Biochemist: An aspartate on one of the target's helices sits among the nanobody's aromatic side chains and pairs with an arginine. It belongs to a sulfurtransferase from Flavobacteriales.

The target sequence is MKATIIDVRTVEEFKQSSVQGSLNIPVQEIVQHAEEIKNMEGPIIFCCKSGHRSGLATDYFKGLGVDCSNGGSWLDLM

The starting nanobody is EVQLVESGGGLVRAGGSLRLSCAASLRTSSITISFMGWFRQDPGKEREFVAAISLSGDATSYPDSVKGRFTISKDNARNAVYLQMNNLKPEDTAVYYCAVLANDLDDDDYYYYWGQGTQVTVSS

The two are predicted to dock like this:
């Protein structure tokens, strides 16, 4: 069962370096993409630079019933 | 560093209203607030998103469970947000938490803060 990795850093940070195969949805835009994220298969792992942005994203989507977790730093998922 | 002070909770009958407040105190000038919002949680359950507002604009976000009944607003001069809760239902009973995402320019990173929570109880 593959997890989907969503990097909630800025587009600029993501373009500079990121986990191969991960998606970029900046934390400022996660509400706009909520339905898309809710429809994704499998567990979702949110990541960012230090875990704070991804912590917010995780709390938000867990509250909407999404199977997700806070993966912390994107560097830890490489 | 950000300190959050929440207020406005209490006991209210179904159909009633409450207004919650959350003020953020910034310890340094290098910190800016990116988002402020509200979550709620019953014991033993996951936190539920309630409302968020963009501090740089007027964009707001609500889940379907509260849309049309709850309104978030802001006071940027005070780094504060308010949650007007109307037509309250027993299922709105929870501890309500203010949550903040702050950008610290000295660290070039973001920090996620929570308040201590304020109890809202809606009796039928």
């Amino acid at each position: 069962m593959k997890a989907t990795i969503i990097d909630v850093r800025t587009v600029e940070e993501f373009k500079q370096s990121s986990v191969q195969g991960s998606l970029n949805i900046p934390v400022q835009e996660i509400v706009q993409h909520a339905e898309e994220i809710k429809n994704m298969e499998g567990p979702i792992i949110f990541c960012c630079k230090s875990g704070h942005r991804s912590g917010l994203a995780t709390d938000y989507f867990k509250g909407l019933g999404v199977d997700c977790s806070n993966g912390g730093s994107w560097l830890d998922l490489m | 560093e950000v300190q959050l002070v929440e207020s406005g909770g209490g006991l209210v009958r179904a159909g009633g209203s409450l207004r919650l407040s959350c003020a953020a105190s910034l310890r340094t000038s290098s910190i800016t607030i990116s988002f402020m919002g509200w979550f709620r949680q019953d014991p033993g359950k996951e936190r539920e998103f309630v409302a968020a507002i963009s501090l740089s604009g007027d964009a707001t976000s609500y889940p379907d469970s509260v849309k049309g009944r709850f309104t978030i607003s802001k006071d940027n001069a005070r780094n504060a947000v308010y949650l007007q809760m109307n037509n309250l239902k027993p299922e709105d009973t929870a501890v309500y938490y203010c949550a903040v995402l702050a950008n610290d320019l000295d660290d070039d990173d973001y920090y996620y803060y929570w308040g201590q929570g304020t109890q809202v109880t809606v009796s039928s």

With each chain numbered sequentially, rather than by an antibody scheme, how do the two meet?

Structural biologist: That aspartate is the target's D59. It forms a salt bridge with framework R47 and lies against framework F39 and W114, while framework F49 rests on target Y60. From CDR3, Y112 hydrogen-bonds to target H52 and D59, L101 contacts target V27, R53 and L56, and D109 reaches target K49, S50 and R53. All structures and binding effects here are computed by a model, not measured. Each candidate carries substitutions in the nanobody and is compared with the baseline, the best design so far.

Biochemist: What does S61W/Y110S do?

Structural biologist: It is predicted to leave binding about the same, so the baseline stays. In CDR2, S61 only grazes target V31 and Y60, whereas tryptophan settles against V31. CDR3 position 110 contacts target R53 as either tyrosine or serine. Nearby, the binder's D107 gains a backbone hydrogen bond to target K49, and L101 loses target V27. Gains and losses may cancel.

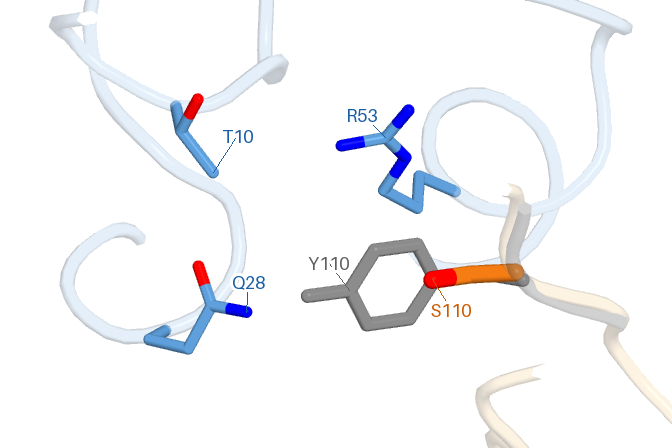
Y110S near target T10, Q28 and R53, with the old side chain gray, the new one orange and target residues blue. Only one of the repeated predictions is pictured each time, with dashes for its possible hydrogen bonds; the text counts only contacts that most of the models share.

Biochemist: And D109N, in CDR3?

Structural biologist: The modelled interface deteriorates sharply. The aspartate lies against target K49, hydrogen-bonds to S50 and forms a salt bridge with R53. With asparagine, the model cannot place the nanobody reliably. Losing the charge is a tempting explanation, but one substitution cannot establish it.

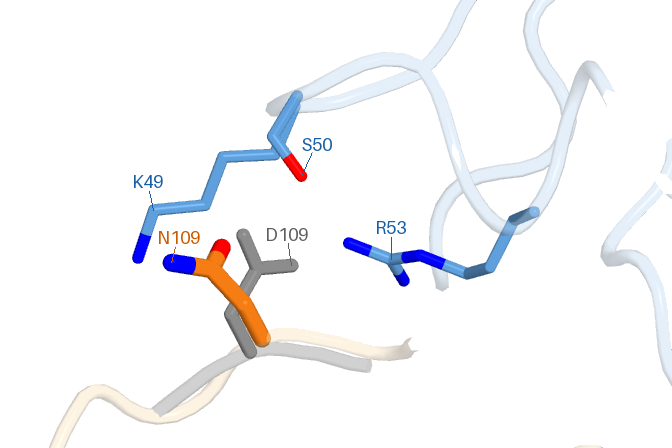
D109N laid onto the baseline pose, beside target K49, S50 and R53.

Biochemist: What about D109S?

Structural biologist: It outperforms the baseline in silico and replaces it. Serine makes no consistent target contact, and the binder also loses D108's backbone hydrogen bond to target K49 and Y111's packing against target H52. So the salt bridge is dispensable, and charge loss alone cannot explain the asparagine result. A smaller side chain may suit the loop, but the contacts do not account for the gain.

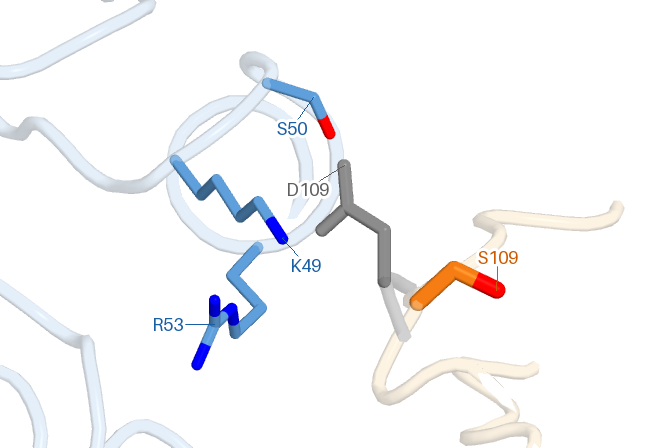
D109S with target K49, S50 and R53.

Biochemist: How does F35T/S54M fare?

Structural biologist: It is predicted to weaken binding greatly. In the baseline, CDR1's F35 covers target V31 and L56, and CDR2's S54 hydrogen-bonds to target Q32. Threonine offers much less hydrophobic surface, and methionine lacks the hydroxyl. No dependable pose emerges, and either substitution could be responsible.

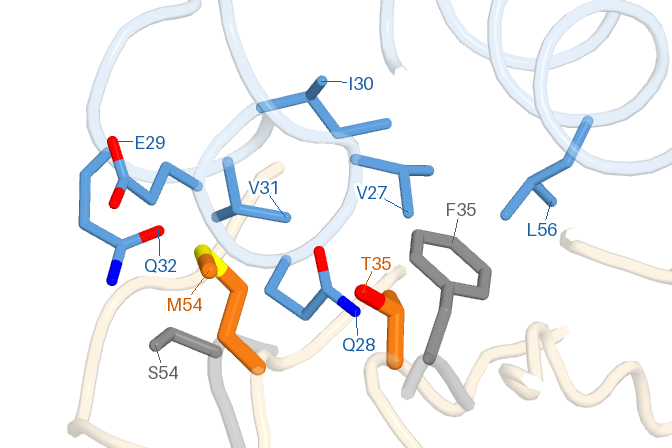
F35T/S54M laid onto the baseline pose, near target V27, Q28, V31, Q32 and L56.

Biochemist: And I53V/S56T, both in CDR2?

Structural biologist: Predicted binding is essentially unchanged, and neither is kept. The binder's I53 has no lasting contact, and valine only skims target V31. Its S56 brushes target Q32, while threonine brushes Q28 too. These conservative changes at the rim probably bury too little surface to matter.

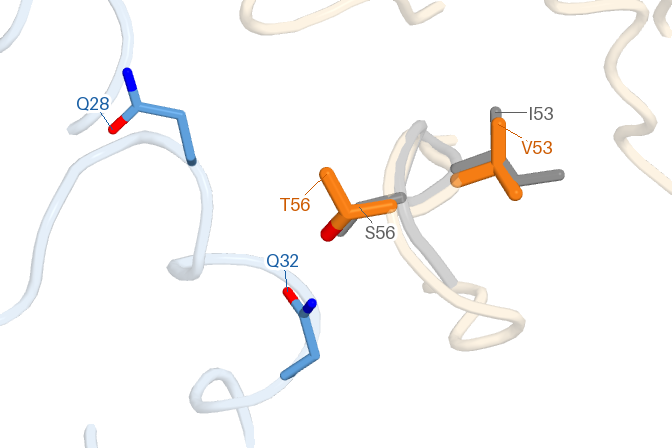
I53V/S56T near target Q28 and Q32.

Biochemist: What happens with F35D/Y111R?

Structural biologist: The pair is predicted to destabilize the complex severely. F35's ring on target V31 and L56 gives way to a carboxylate, and CDR3's Y111, only just in reach of target H52, becomes a cation. The model finds no convincing arrangement. Burying a charge against hydrophobic residues is usually costly, though the arginine may contribute.

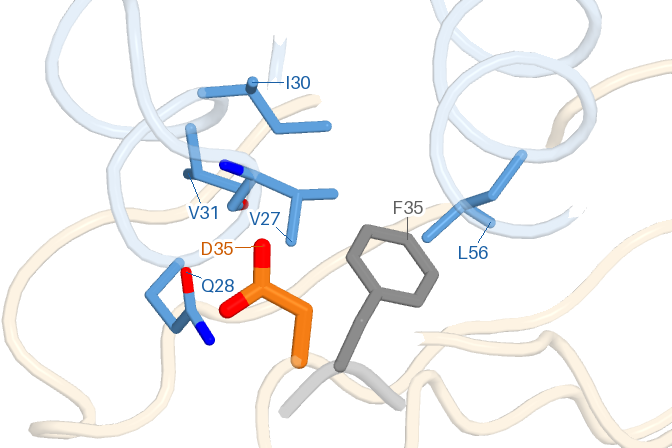
F35D laid onto the baseline pose, among target V27, Q28, I30, V31 and L56.

Biochemist: How does T60S/Y110F compare?

Structural biologist: It underperforms in silico. CDR2 position 60 grazes target V31 either way. In this baseline, Y110 lies against target R53 and hydrogen-bonds to Q28; phenylalanine keeps the packing but cannot make the bond. The binder's L55 picks up contact with Q28, evidently without compensating. The missing hydroxyl may matter, but it is not tested alone.

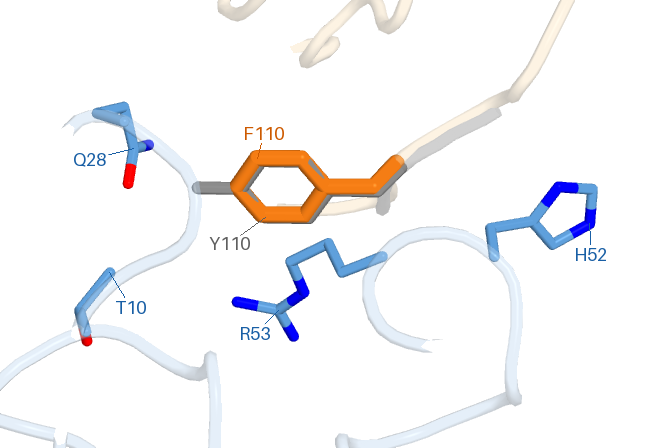
Y110F with target T10, Q28, H52 and R53.

Biochemist: What about S34G/S61G?

Structural biologist: This candidate is predicted to diminish binding substantially. CDR1's S34 rests against target Q28, and S61 now both contacts and hydrogen-bonds to target Y60. G34 holds no regular contact, and G61 merely skims target V31. Glycines also make a backbone more flexible, so lost contacts and looser loops could both contribute.

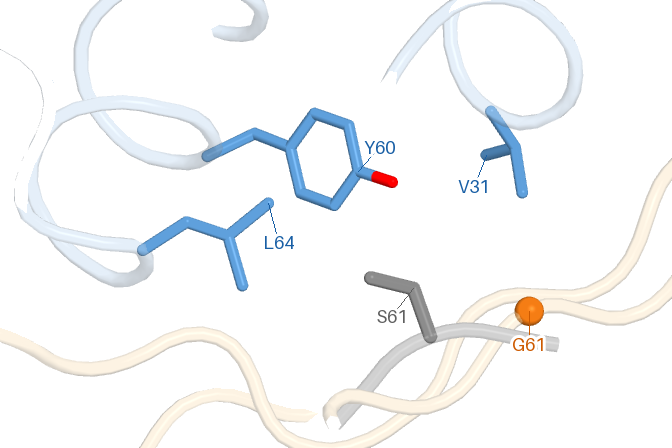
S61G near target V31, Y60 and L64.

Biochemist: And A59W, in CDR2?

Structural biologist: It underperforms by a wide margin in silico. The binder's alanine sits against target Q32, and with tryptophan there is no trustworthy pose. A methyl group already reaches the helix, so there is probably no room for an indole.

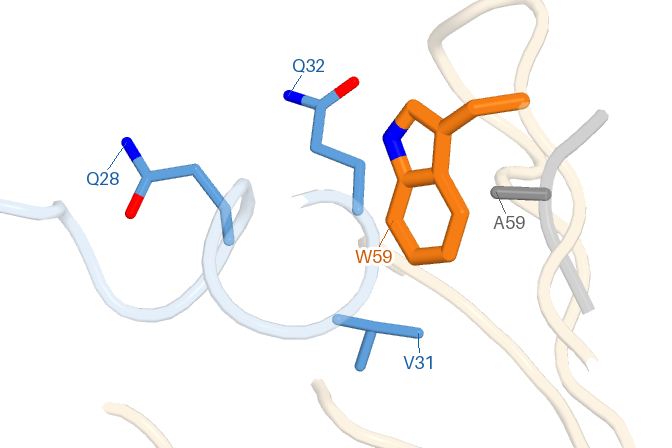
A59W with target Q28, V31 and Q32.

Biochemist: What does A52V/T60L do in that same loop?

Structural biologist: The modelled interface improves, and both substitutions enter the baseline. The binder's A52 hardly reaches target V31 and Y60, whereas valine packs against the Y60 ring. Its L60 only grazes V31, as threonine does, and F35 gains contact with target Q28. Valine filling a hydrophobic gap is a plausible reason, but the two substitutions share the credit.

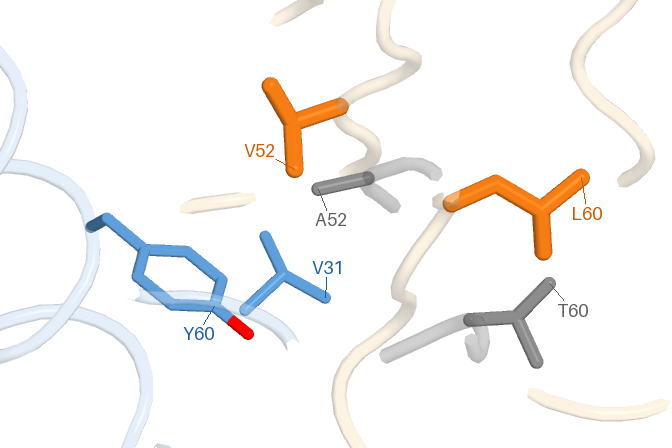
A52V/T60L beside target V31 and Y60.

Biochemist: How does L101F fare in CDR3?

Structural biologist: It is predicted to weaken binding markedly. Leucine nestles among target V27, H52, R53 and L56, and the phenylalanine candidate cannot be placed with confidence. Both side chains are hydrophobic, so shape seems to matter: a broad, rigid ring may not fit where a branched chain does.

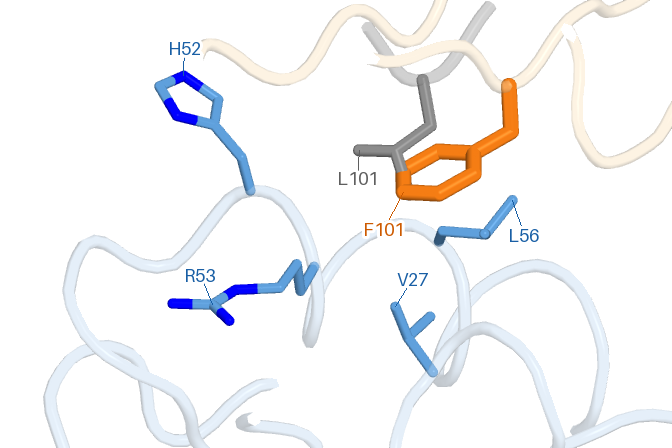
L101F among target V27, H52, R53 and L56.

Biochemist: And Y111F?

Structural biologist: It performs about level with the baseline in silico and is not carried forward. Either ring only skirts target H52, so this hydroxyl appears unnecessary. Neighbouring Y110 also loses its hydrogen bond to target Q28, which cautions against blaming that bond alone for the T60S/Y110F result.

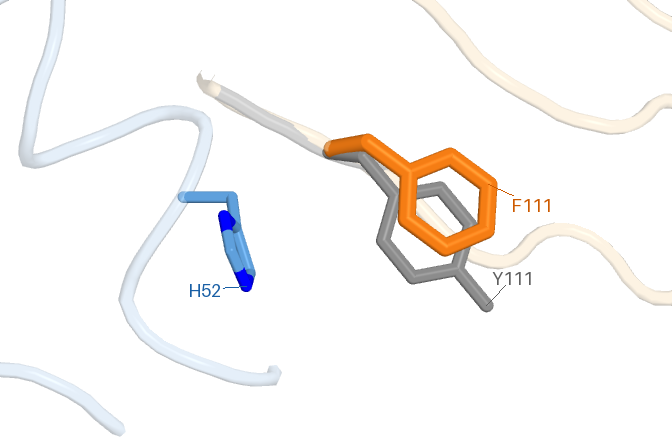
Y111F beside target H52.

Biochemist: What comes of F35L/L101P?

Structural biologist: The modelled interface deteriorates badly. Baseline F35 contacts target Q28 and L56, while L101 meets L56 too, along with V27, H52 and R53. The candidate has no reliable pose. Both substitutions shrink side chains over one patch, and proline also restricts the CDR3 backbone, so their effects cannot be separated here.

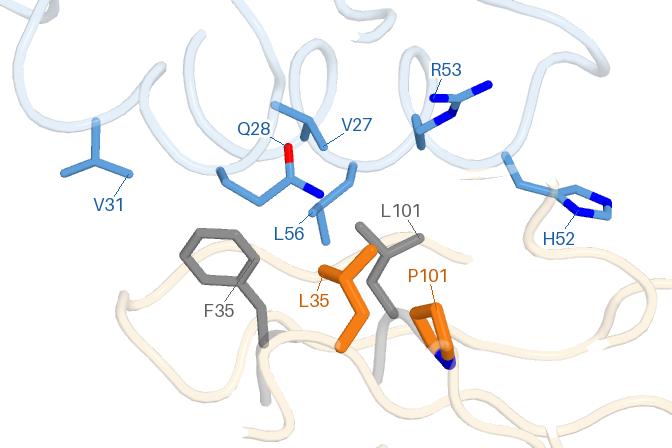
F35L/L101P with target V27, Q28, V31, H52, R53 and L56.

Biochemist: What about V52R?

Structural biologist: It is predicted to destabilize the complex strongly. The binder's valine lies against target Y60, but with arginine the model settles on no clear pose. Alanine and valine are both accommodated here, which suggests a confined, nonpolar space unsuited to a long, charged side chain.

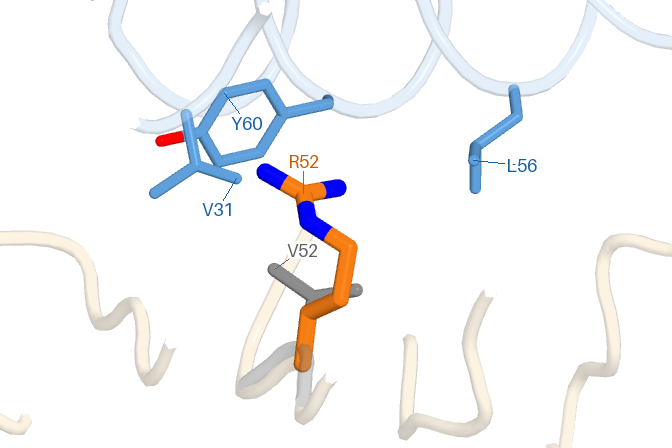
V52R laid onto the baseline pose, near target V31, L56 and Y60.

Biochemist: And F35L by itself?

Structural biologist: That is predicted to diminish binding heavily. Phenylalanine contacts target Q28 and L56, while leucine contacts V27 and L56. The binder's D108 also comes close to target E13, a pairing of like charges. Leucine still reaches the patch, so hydrophobicity alone seems insufficient. The ring's breadth probably matters, consistent with the threonine and aspartate candidates.

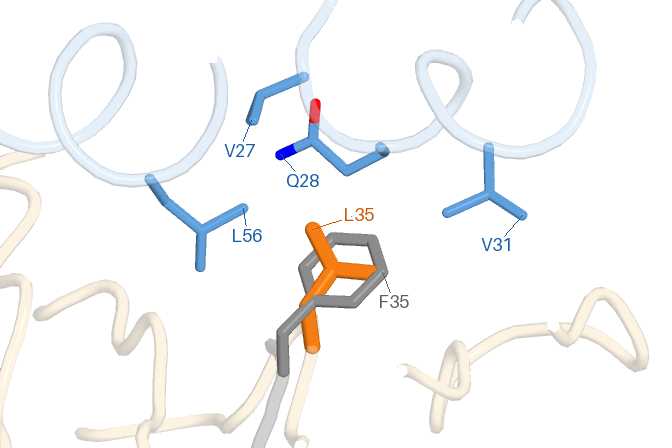
F35L with target V27, Q28, V31 and L56.

Biochemist: What does L101S do?

Structural biologist: It underperforms drastically in silico. Leucine's contacts with target V27, H52, R53 and L56 give way to no credible pose at all. Small, polar serine would leave that space largely unfilled. Together with phenylalanine, and less directly proline, this points to a need for leucine's particular size and shape.

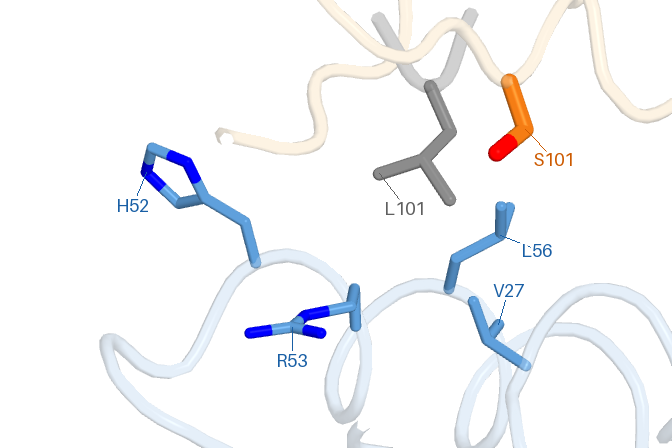
L101S among target V27, H52, R53 and L56.

Biochemist: And S34V, in CDR1?

Structural biologist: It is predicted to strengthen binding and becomes the baseline. Serine by now only brushes target Q28, whereas valine packs against it, plausibly using the glutamine's nonpolar stem. Neighbouring F35 trades Q28 for target V31. D108 again approaches target E13, so that proximity is compatible with a gain and unlikely to explain the F35L result alone.

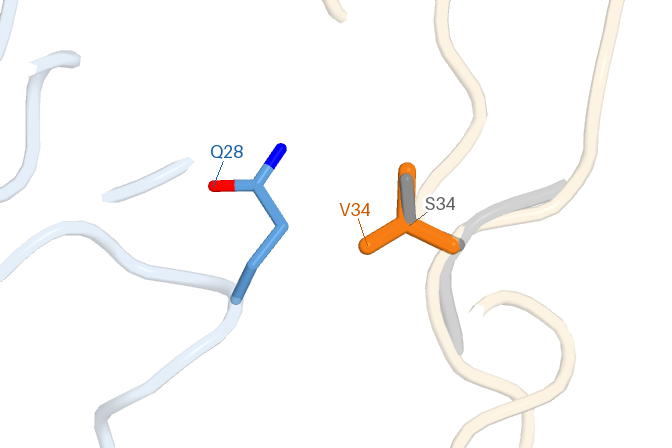
S34V beside target Q28.

Biochemist: Which design comes out best overall?

Structural biologist: The one carrying S34V/A52V/T60L/D109S. It far outperforms the starting nanobody in silico, with a confidently modelled interface, though whether it really binds is unknown.

Its sequence is EVQLVESGGGLVRAGGSLRLSCAASLRTSSITIVFMGWFRQDPGKEREFVAVISLSGDALSYPDSVKGRFTISKDNARNAVYLQMNNLKPEDTAVYYCAVLANDLDDDSYYYYWGQGTQVTVSS

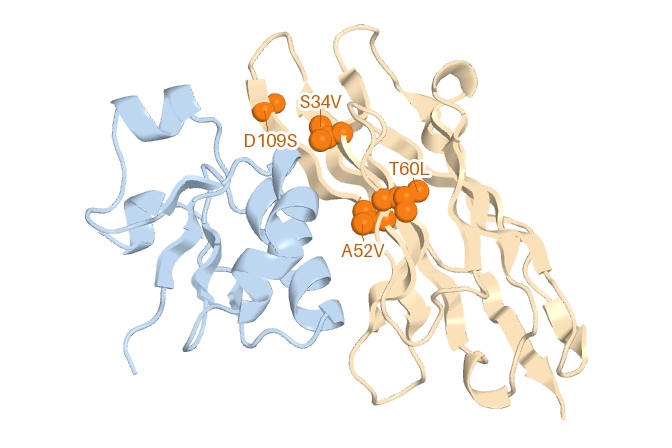
The final complex, with the target pale blue, the binder pale orange and side chains that differ from the start as orange spheres.

Biochemist: So what does this target want from a binder?

Structural biologist: The predictions favor closely fitted hydrophobic side chains against its helices. The clearest needs are binder F35, an aromatic ring over target V27, V31 and L56, and binder L101, a branched aliphatic chain between target V27, R53 and L56. Around them, the models favor valine at binder 34 against target Q28, a compact nonpolar residue at binder 52 against target Y60, and a small one at binder 59.

Polar contacts frame that core. Binder R47 pairs with target D59, and Y112 hydrogen-bonds to target D59 and H52; these persist from the start, like the framework packing of F39 and F49, though none is tested by substitution. Binder S61 and Y110 add hydrogen bonds to target Y60 and Q28, with less certain value. At binder 109, serine is preferred even to a salt-bridging aspartate.

The predictions argue against shrinking F35, reshaping L101, adding bulk at binder 59, placing a long charged residue at binder 52 or asparagine at 109, and putting glycines at 34 and 61 together.